Designing a nanobody against a UspA domain-containing protein

The target is a UspA domain-containing protein, with this sequence: MYKKILVAFDGSEPSRNALDHAVSIANKWKSELRILSVVPRVMMPVFPDEGFGAAPITAAQDMSDYQEKMKNIYAKSLQEAEEDIKEAFPDLKVSTYLMEGRPSGIIVEEAEKENADLIVIGSRGLGGITGWILGSTSRRVVESCTKPILVVKNPQ

The starting nanobody is: QVQLQESGGGLVQAGGSLRLSCAASGSVLGILYAGWYRQAPGKQRELVAHSWFDILIEYADSVKGRFTISRDNAKNTVYLQMNSLKPEDTAVYYCNALVLLDTEDVGPYWGQGTQVTVSS

All structures and binding effects here are computed predictions, not experimental measurements.

1. The parent sequence, meaning the best design so far, is initially the starting nanobody. Its CDR3 residue D105 rests against target M43 and forms a salt bridge with target R102. Is D105Y likely to strengthen binding? Result: No, it probably weakens it. The pose shifts, and Y105 meets target P40, V42 and M70 while pairing backbones with M43. That resembles the former role of binder V106, suggesting that the loop slips unfavorably along the target.

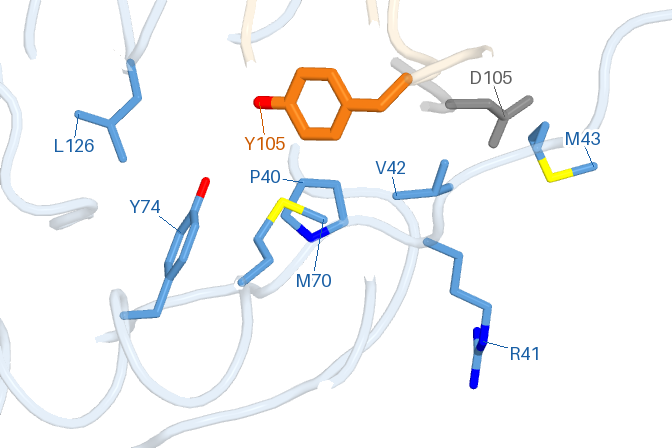
D105Y near target P40, V42, M43 and M70, with the old side chain gray, the new one orange and target residues blue. The close-ups each come from a single predicted structure, whose polar contacts are dashed; the discussion ignores those that don't recur across predictions.

2. In CDR1, L29 touches target I129 and S136. In CDR3, V106 contacts target P40 and V42 and pairs backbones with M43. What would you expect from L29N with V106W? Result: Much weaker binding is predicted. N29 only grazes the target, while W106 adds contacts with target M70 and R41 in a shifted pose. Lost CDR1 packing or the bulk of tryptophan could be responsible.

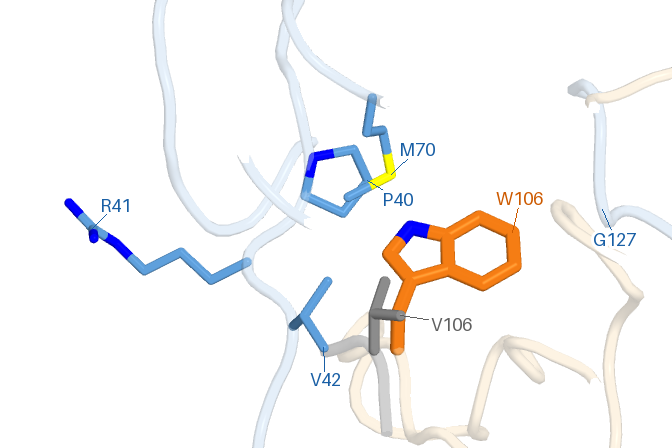
V106W beside target P40, R41, V42 and M70.

3. This mutant enlarges two CDR1 residues: L29, beside target I129 and S136, and Y33, against target Y66. Where does L29F with Y33W land relative to the parent sequence? Result: Below it in predicted binding. F29 moves to target G128, W132 and G135. W33 still meets target Y66, but binder W52 no longer does, so the larger ring may crowd its neighbor.

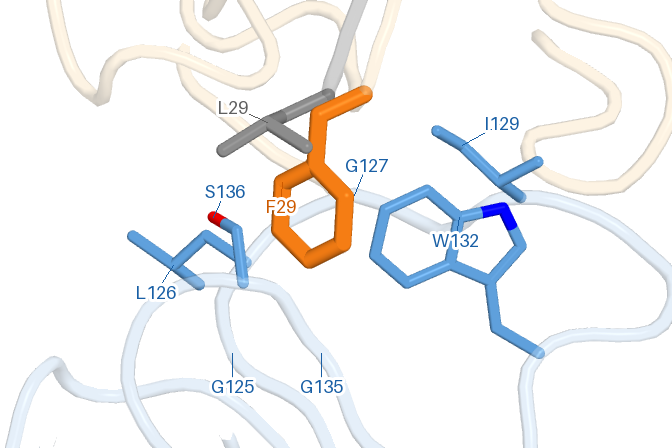
L29F near target I129, W132, G135 and S136.

4. In CDR3, L100 has no stable contact, while D105 touches target M43 and pairs with R102. Is L100I with D105N likely to strengthen binding? Result: No, it probably weakens it. I100 reaches target L126, but neutral N105 keeps only the M43 contact, and binder L29 leaves target I129. The added packing may not repay these losses.

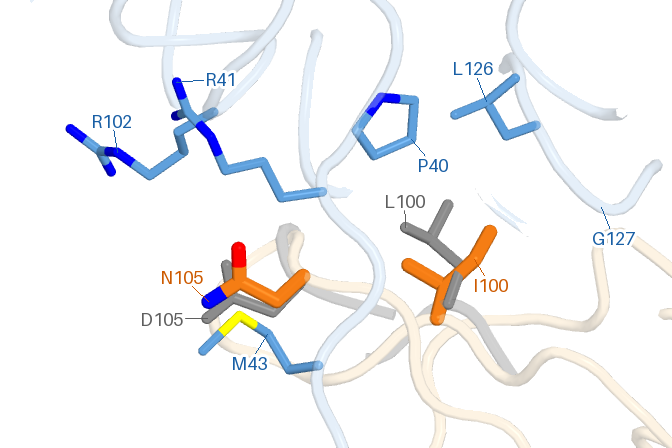
D105N and L100I with target M43, R102 and L126.

5. Binder L29 lies against target I129 and S136, and L98 in CDR3 against target V42 and Y66. What would you expect from L29M with L98K? Result: Expect far weaker binding. No reliable bound arrangement emerges, so the new contacts are unknown. Placing a charged lysine on a hydrophobic patch is a plausible cause, although the replacements are not tested separately.

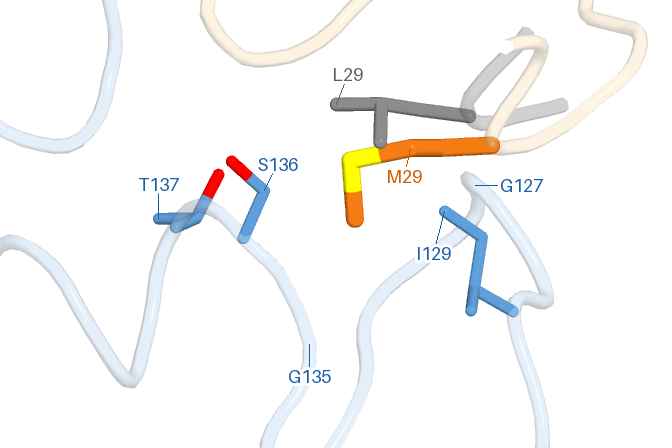
L29M laid onto the parent's pose, near target I129, G135 and S136.

6. W52 in CDR2 spans the target's helical residues Y66, K69, M70 and I73, while the backbone of D102 in CDR3 hydrogen-bonds to target R140. Where does W52M with D102H land? Result: Below the parent sequence, by prediction. M52 retains only target I73, and H102 merely brushes target S136 and R140. A thin methionine probably cannot cover the helix as a broad indole ring does.

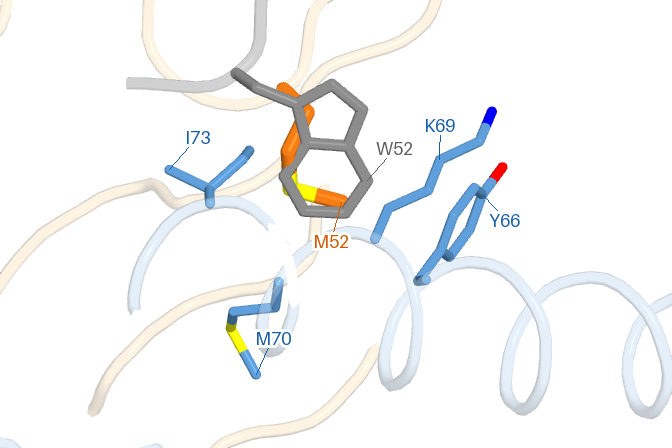
W52M against target Y66, K69, M70 and I73.

7. G30 in CDR1 hardly reaches target G127. E104 in CDR3 nestles against target R102, P103 and S104, hydrogen-bonding to S104 and T137. Is G30H with E104T likely to strengthen binding? Result: No, it probably weakens it greatly. The mutant has no dependable pose to inspect. Threonine lacks glutamate's reach and charge, which could dismantle those bonds, though histidine may also fit poorly.

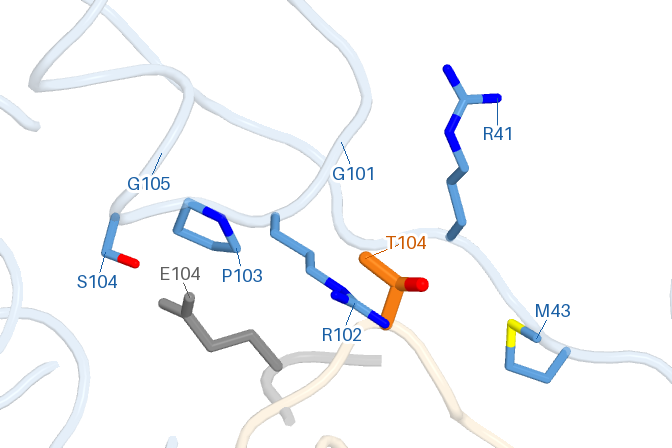
E104T laid onto the parent's pose, near target R102, P103 and S104.

8. Binder G30 skims target G127, and D105 engages target M43 and R102. What would you expect from G30S with D105Y? Result: Weaker binding is likely. S30 settles against target G127, but the pose shifts, with Y105 touching target P40 and pairing backbones with M43. Binder E104 loses its packing against target R102. Serine apparently fails to offset the loop slippage suggested by mutant 1.

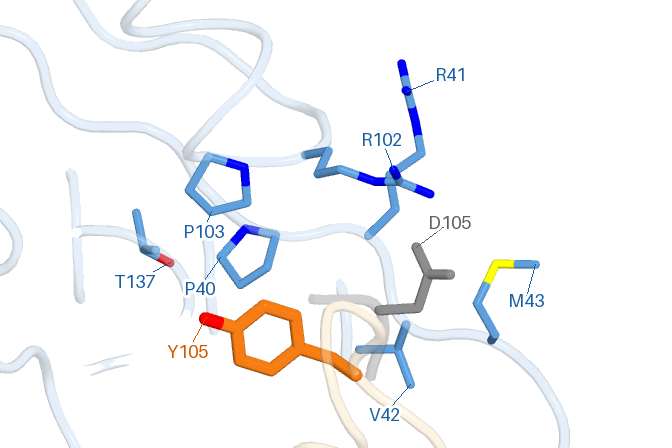
D105Y among target P40, M43 and R102.

9. The CDR2 residue F53 sits among target I73, Y74 and L126. Where does F53P land relative to the parent sequence? Result: Its predicted binding falls below the parent's. P53 makes no lasting contact, and binder Y33 and W52 both lose their packing on target Y66. New contacts elsewhere seem insufficient compensation for removing an aromatic ring and constraining the backbone.

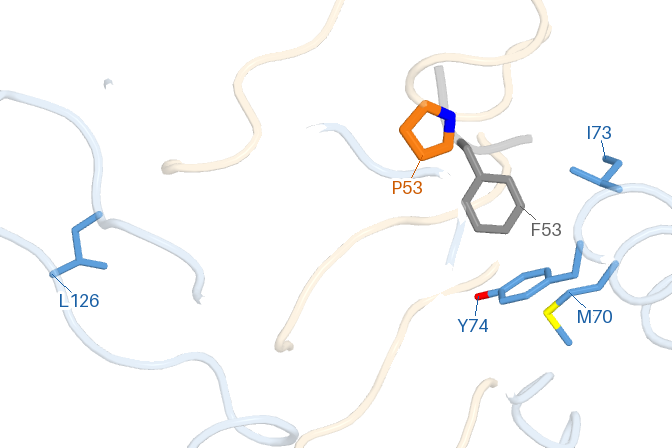
F53P beside target M70, I73, Y74 and L126.

10. Binder L29 offers a hydrophobic side chain to target I129 and S136. Is L29D likely to strengthen binding? Result: Yes, likely, and L29D joins the parent sequence. D29 forms a salt bridge with target R124 and hydrogen-bonds to both the backbone and side chain of target S136. This site appears to suit a carboxylate, which accepts hydrogen bonds that leucine's side chain cannot.

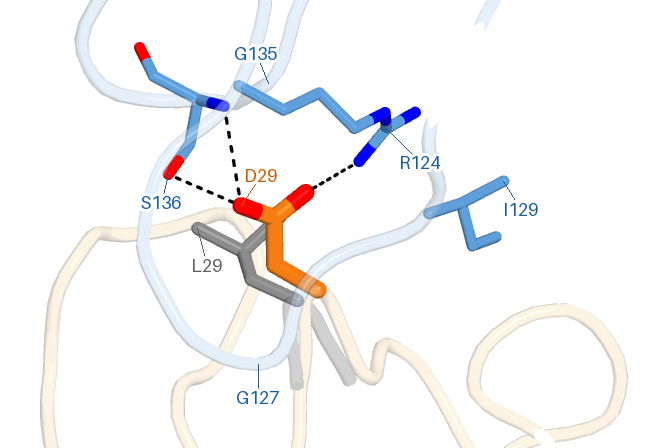
L29D with target R124, I129 and S136.

11. In this parent, the backbone of D102 hydrogen-bonds to target R139 and R140. What would you expect from D102P? Result: Expect roughly unchanged binding, so the parent stays. P102 keeps the bond to target R140, plausibly because proline still offers a backbone carbonyl. Binder D29 loses several contacts, including its salt bridge to target R124, which suggests that bridge is dispensable.

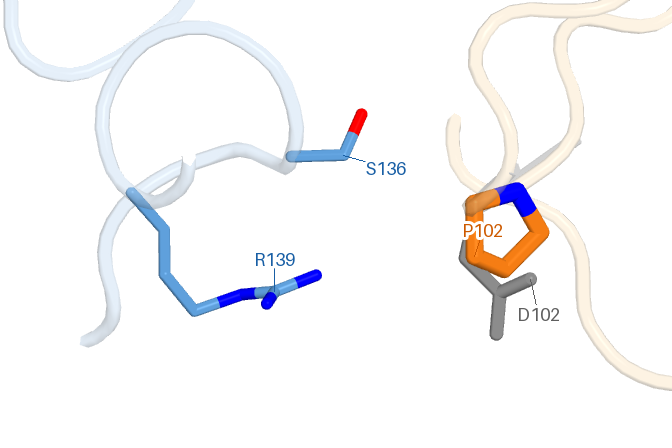
D102P near target S136 and R139.

12. Binder D29 bonds to target R124 and S136, and F53 touches target M70, I73, Y74 and L126. Binder E104 bonds to target S104 and T137 and now pairs with R140. Where does the combination of D29N, F53M and E104W land? Result: Far below the parent sequence in predicted binding. M53 keeps most of its packing, but N29 makes only glancing contact. W104 meets target S136 and T137 without recreating glutamate's network. Losing both carboxylates is a likely cost.

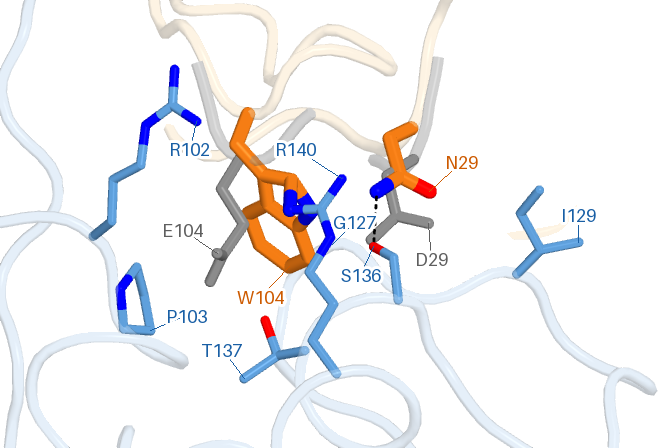
E104W and D29N with target R102, S136, T137 and R140.

13. L32 in CDR1 only grazes target P40, M70 and L126. In CDR3, D105 now lacks a steady partner, and G107 skims target V42. Are L32F, D105Y and G107A together likely to strengthen binding? Result: No, they are probably neutral, and none is kept. In a shifted pose, F32 packs against target P40, M70, Y74 and L126, Y105 against target R41 and M43, and A107 against target P45. Binder Y33 and W52 lose their packing on target Y66, perhaps cancelling those gains.

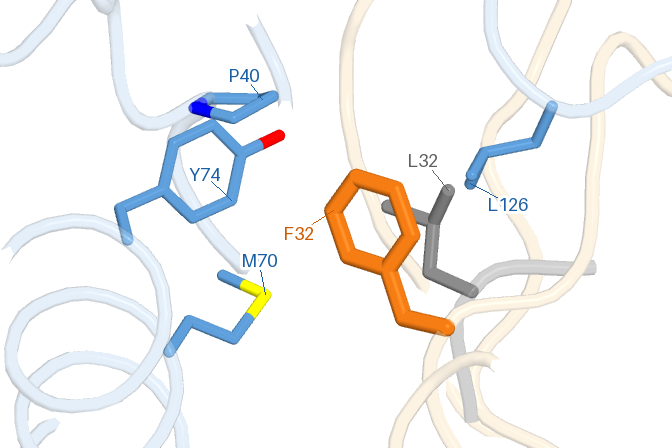
L32F among target P40, M70, Y74 and L126.

14. Binder L32 again starts loosely beside target P40, M70 and L126, and D105 without a stable contact. What would you expect from just L32F and D105Y? Result: Expect weaker binding. The pose shifts, F32 packs only on target M70, and Y105 occupies the target's P40, V42 and M70 patch. Binder D29 loses its bonds to target R124 and S136. Mutant 13 differs only by G107A, so alanine appears helpful in this setting, perhaps by stiffening CDR3 against slippage.

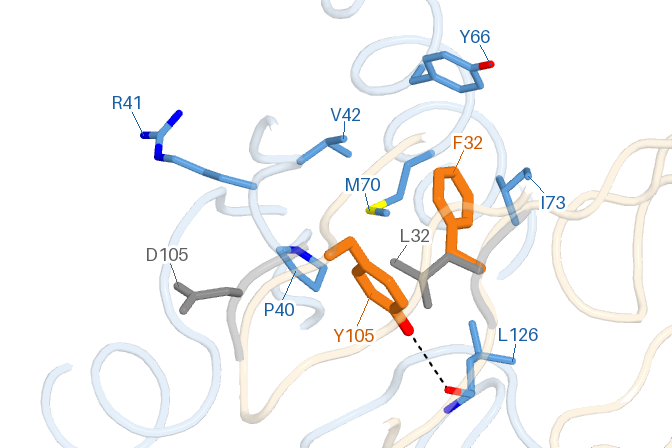
D105Y and L32F near target P40, V42 and M70, with the parent laid onto the new pose.

15. Binder D102 holds target R139 and R140 through its backbone, D105 has no regular partner, and G107 lightly touches target V42. Where does the combination of D102F, D105Y and G107A land? Result: Above the parent sequence in predicted binding, and all three are carried forward. The F102 backbone bonds to target S136 and R140, Y105 lies against target R41 and M43, and A107 brushes M43. Binder V106 gains a backbone bond to target R41. Alanine may again keep the loop aligned, but individual contributions remain unresolved.

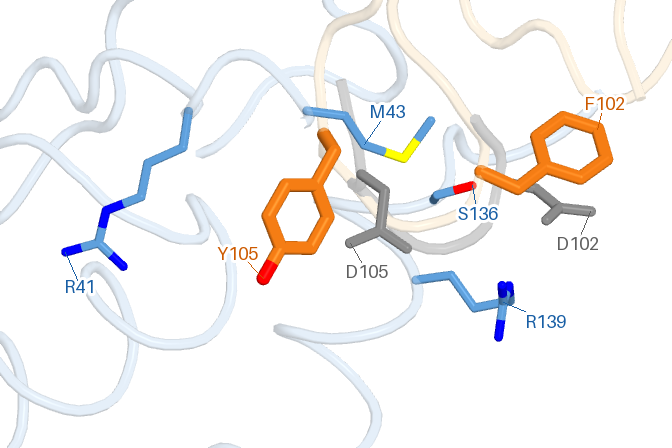
D102F and D105Y with target R41, M43, S136 and R139.

16. Binder D29 hydrogen-bonds to target S136, and L32 now rests on target L126. Is D29E with L32F likely to strengthen binding? Result: Yes, likely, and both enter the parent sequence. E29 preserves the hydrogen bonds and adds packing against target S136, while F32 spans target P40, M70 and L126. Each keeps its chemical character while reaching farther, so either or both could explain the gain.

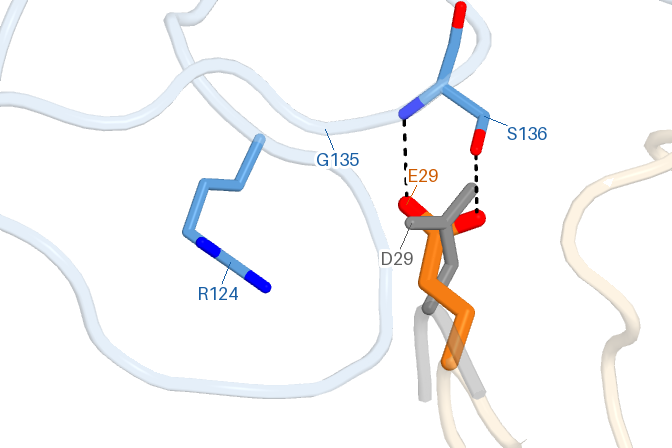
D29E near target R124, G135 and S136.

17. Binder G30 scarcely contacts target G127, and Y105 lies on target R41 and M43. Binder E104 bridges to target R102 and R140 and hydrogen-bonds to S104 and T137. What would you expect from G30N, E104D and Y105N together? Result: Binding is expected to weaken. N30 gains bonds to the target backbone at L126 and G127. D104 keeps the hydrogen bonds but loses the salt bridges, and N105 retains only target M43. The shorter CDR3 side chains may lack the necessary reach.

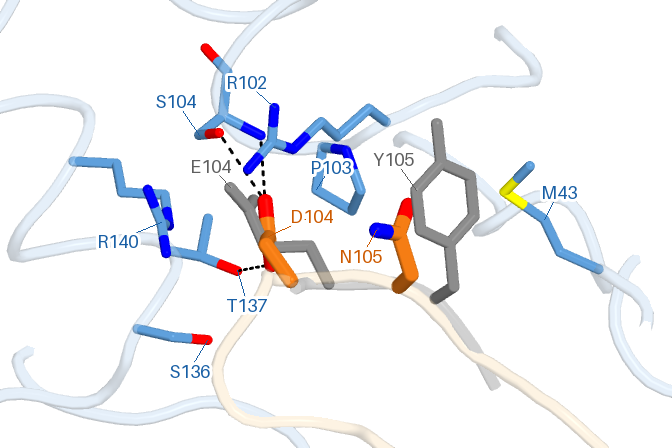
E104D and Y105N with target M43, R102, S104, T137 and R140.

18. Binder W52 covers target Y66, K69, M70 and I73, and F53 touches target I73 and L126. P108 in CDR3 meets target P45, M63 and Y66. Where does the combination of W52D, F53Y and P108F land? Result: Far below the parent sequence in predicted binding. D52 forms a salt bridge with target K69 but packs only on I73. Y53 keeps just target L126, and F108 just target Y66. The charge pair probably cannot replace so much hydrophobic contact.

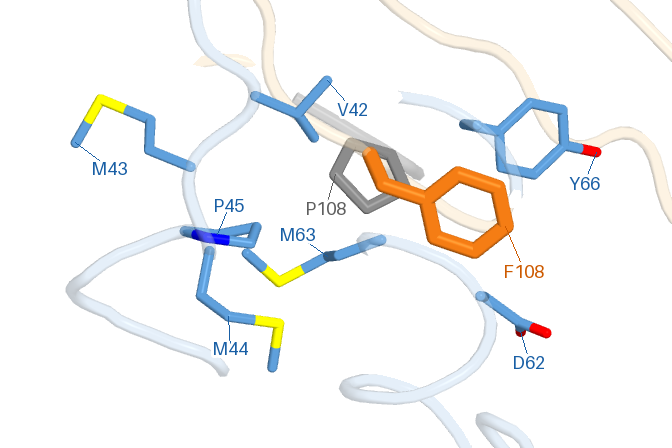
P108F near target P45, M63 and Y66.

The best design is mutant 16, which carries L29E, L32F, D102F, D105Y and G107A relative to the start. It is predicted to bind far better than the starting nanobody, with a confidently modelled interface.

Its sequence is: QVQLQESGGGLVQAGGSLRLSCAASGSVEGIFYAGWYRQAPGKQRELVAHSWFDILIEYADSVKGRFTISRDNAKNTVYLQMNSLKPEDTAVYYCNALVLLFTEYVAPYWGQGTQVTVSS

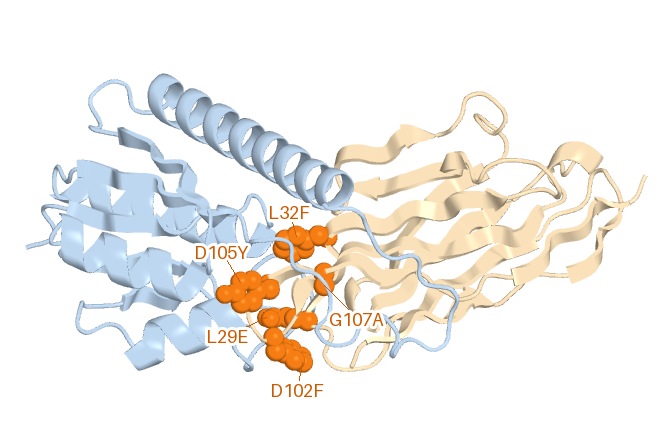
The final complex, with the target pale blue, the binder pale orange and side chains that differ from the start as orange spheres.

For this target, the predictions favor a hydrophobic center supported by acidic anchors. Binder Y33, W52, F53, L98 and P108 cover the target helix around Y66, M70 and I73, with N96 hydrogen-bonding to target Y66 and F32 extending the packing toward target P40 and L126. Binder position 29 favors an acid that bonds to target S136. Position 104 appears to want glutamate, which reaches target R102 and R140 while bonding to S104 and T137.

Along CDR3, the favored arrangement pairs the V106 backbone with target R41 and M43. Tyrosine at binder position 105 fares well only in mutants that also have alanine at 107. Position 102 works through its backbone and seems to tolerate quite different side chains.

The predictions argue against proline at binder position 53 and, less directly because other replacements came along, against shrinking W52, replacing E104, putting lysine at 98 or placing tryptophan at 106. New contacts alone are a poor guide, since several mutants gain them while disturbing established ones and are predicted to bind more weakly.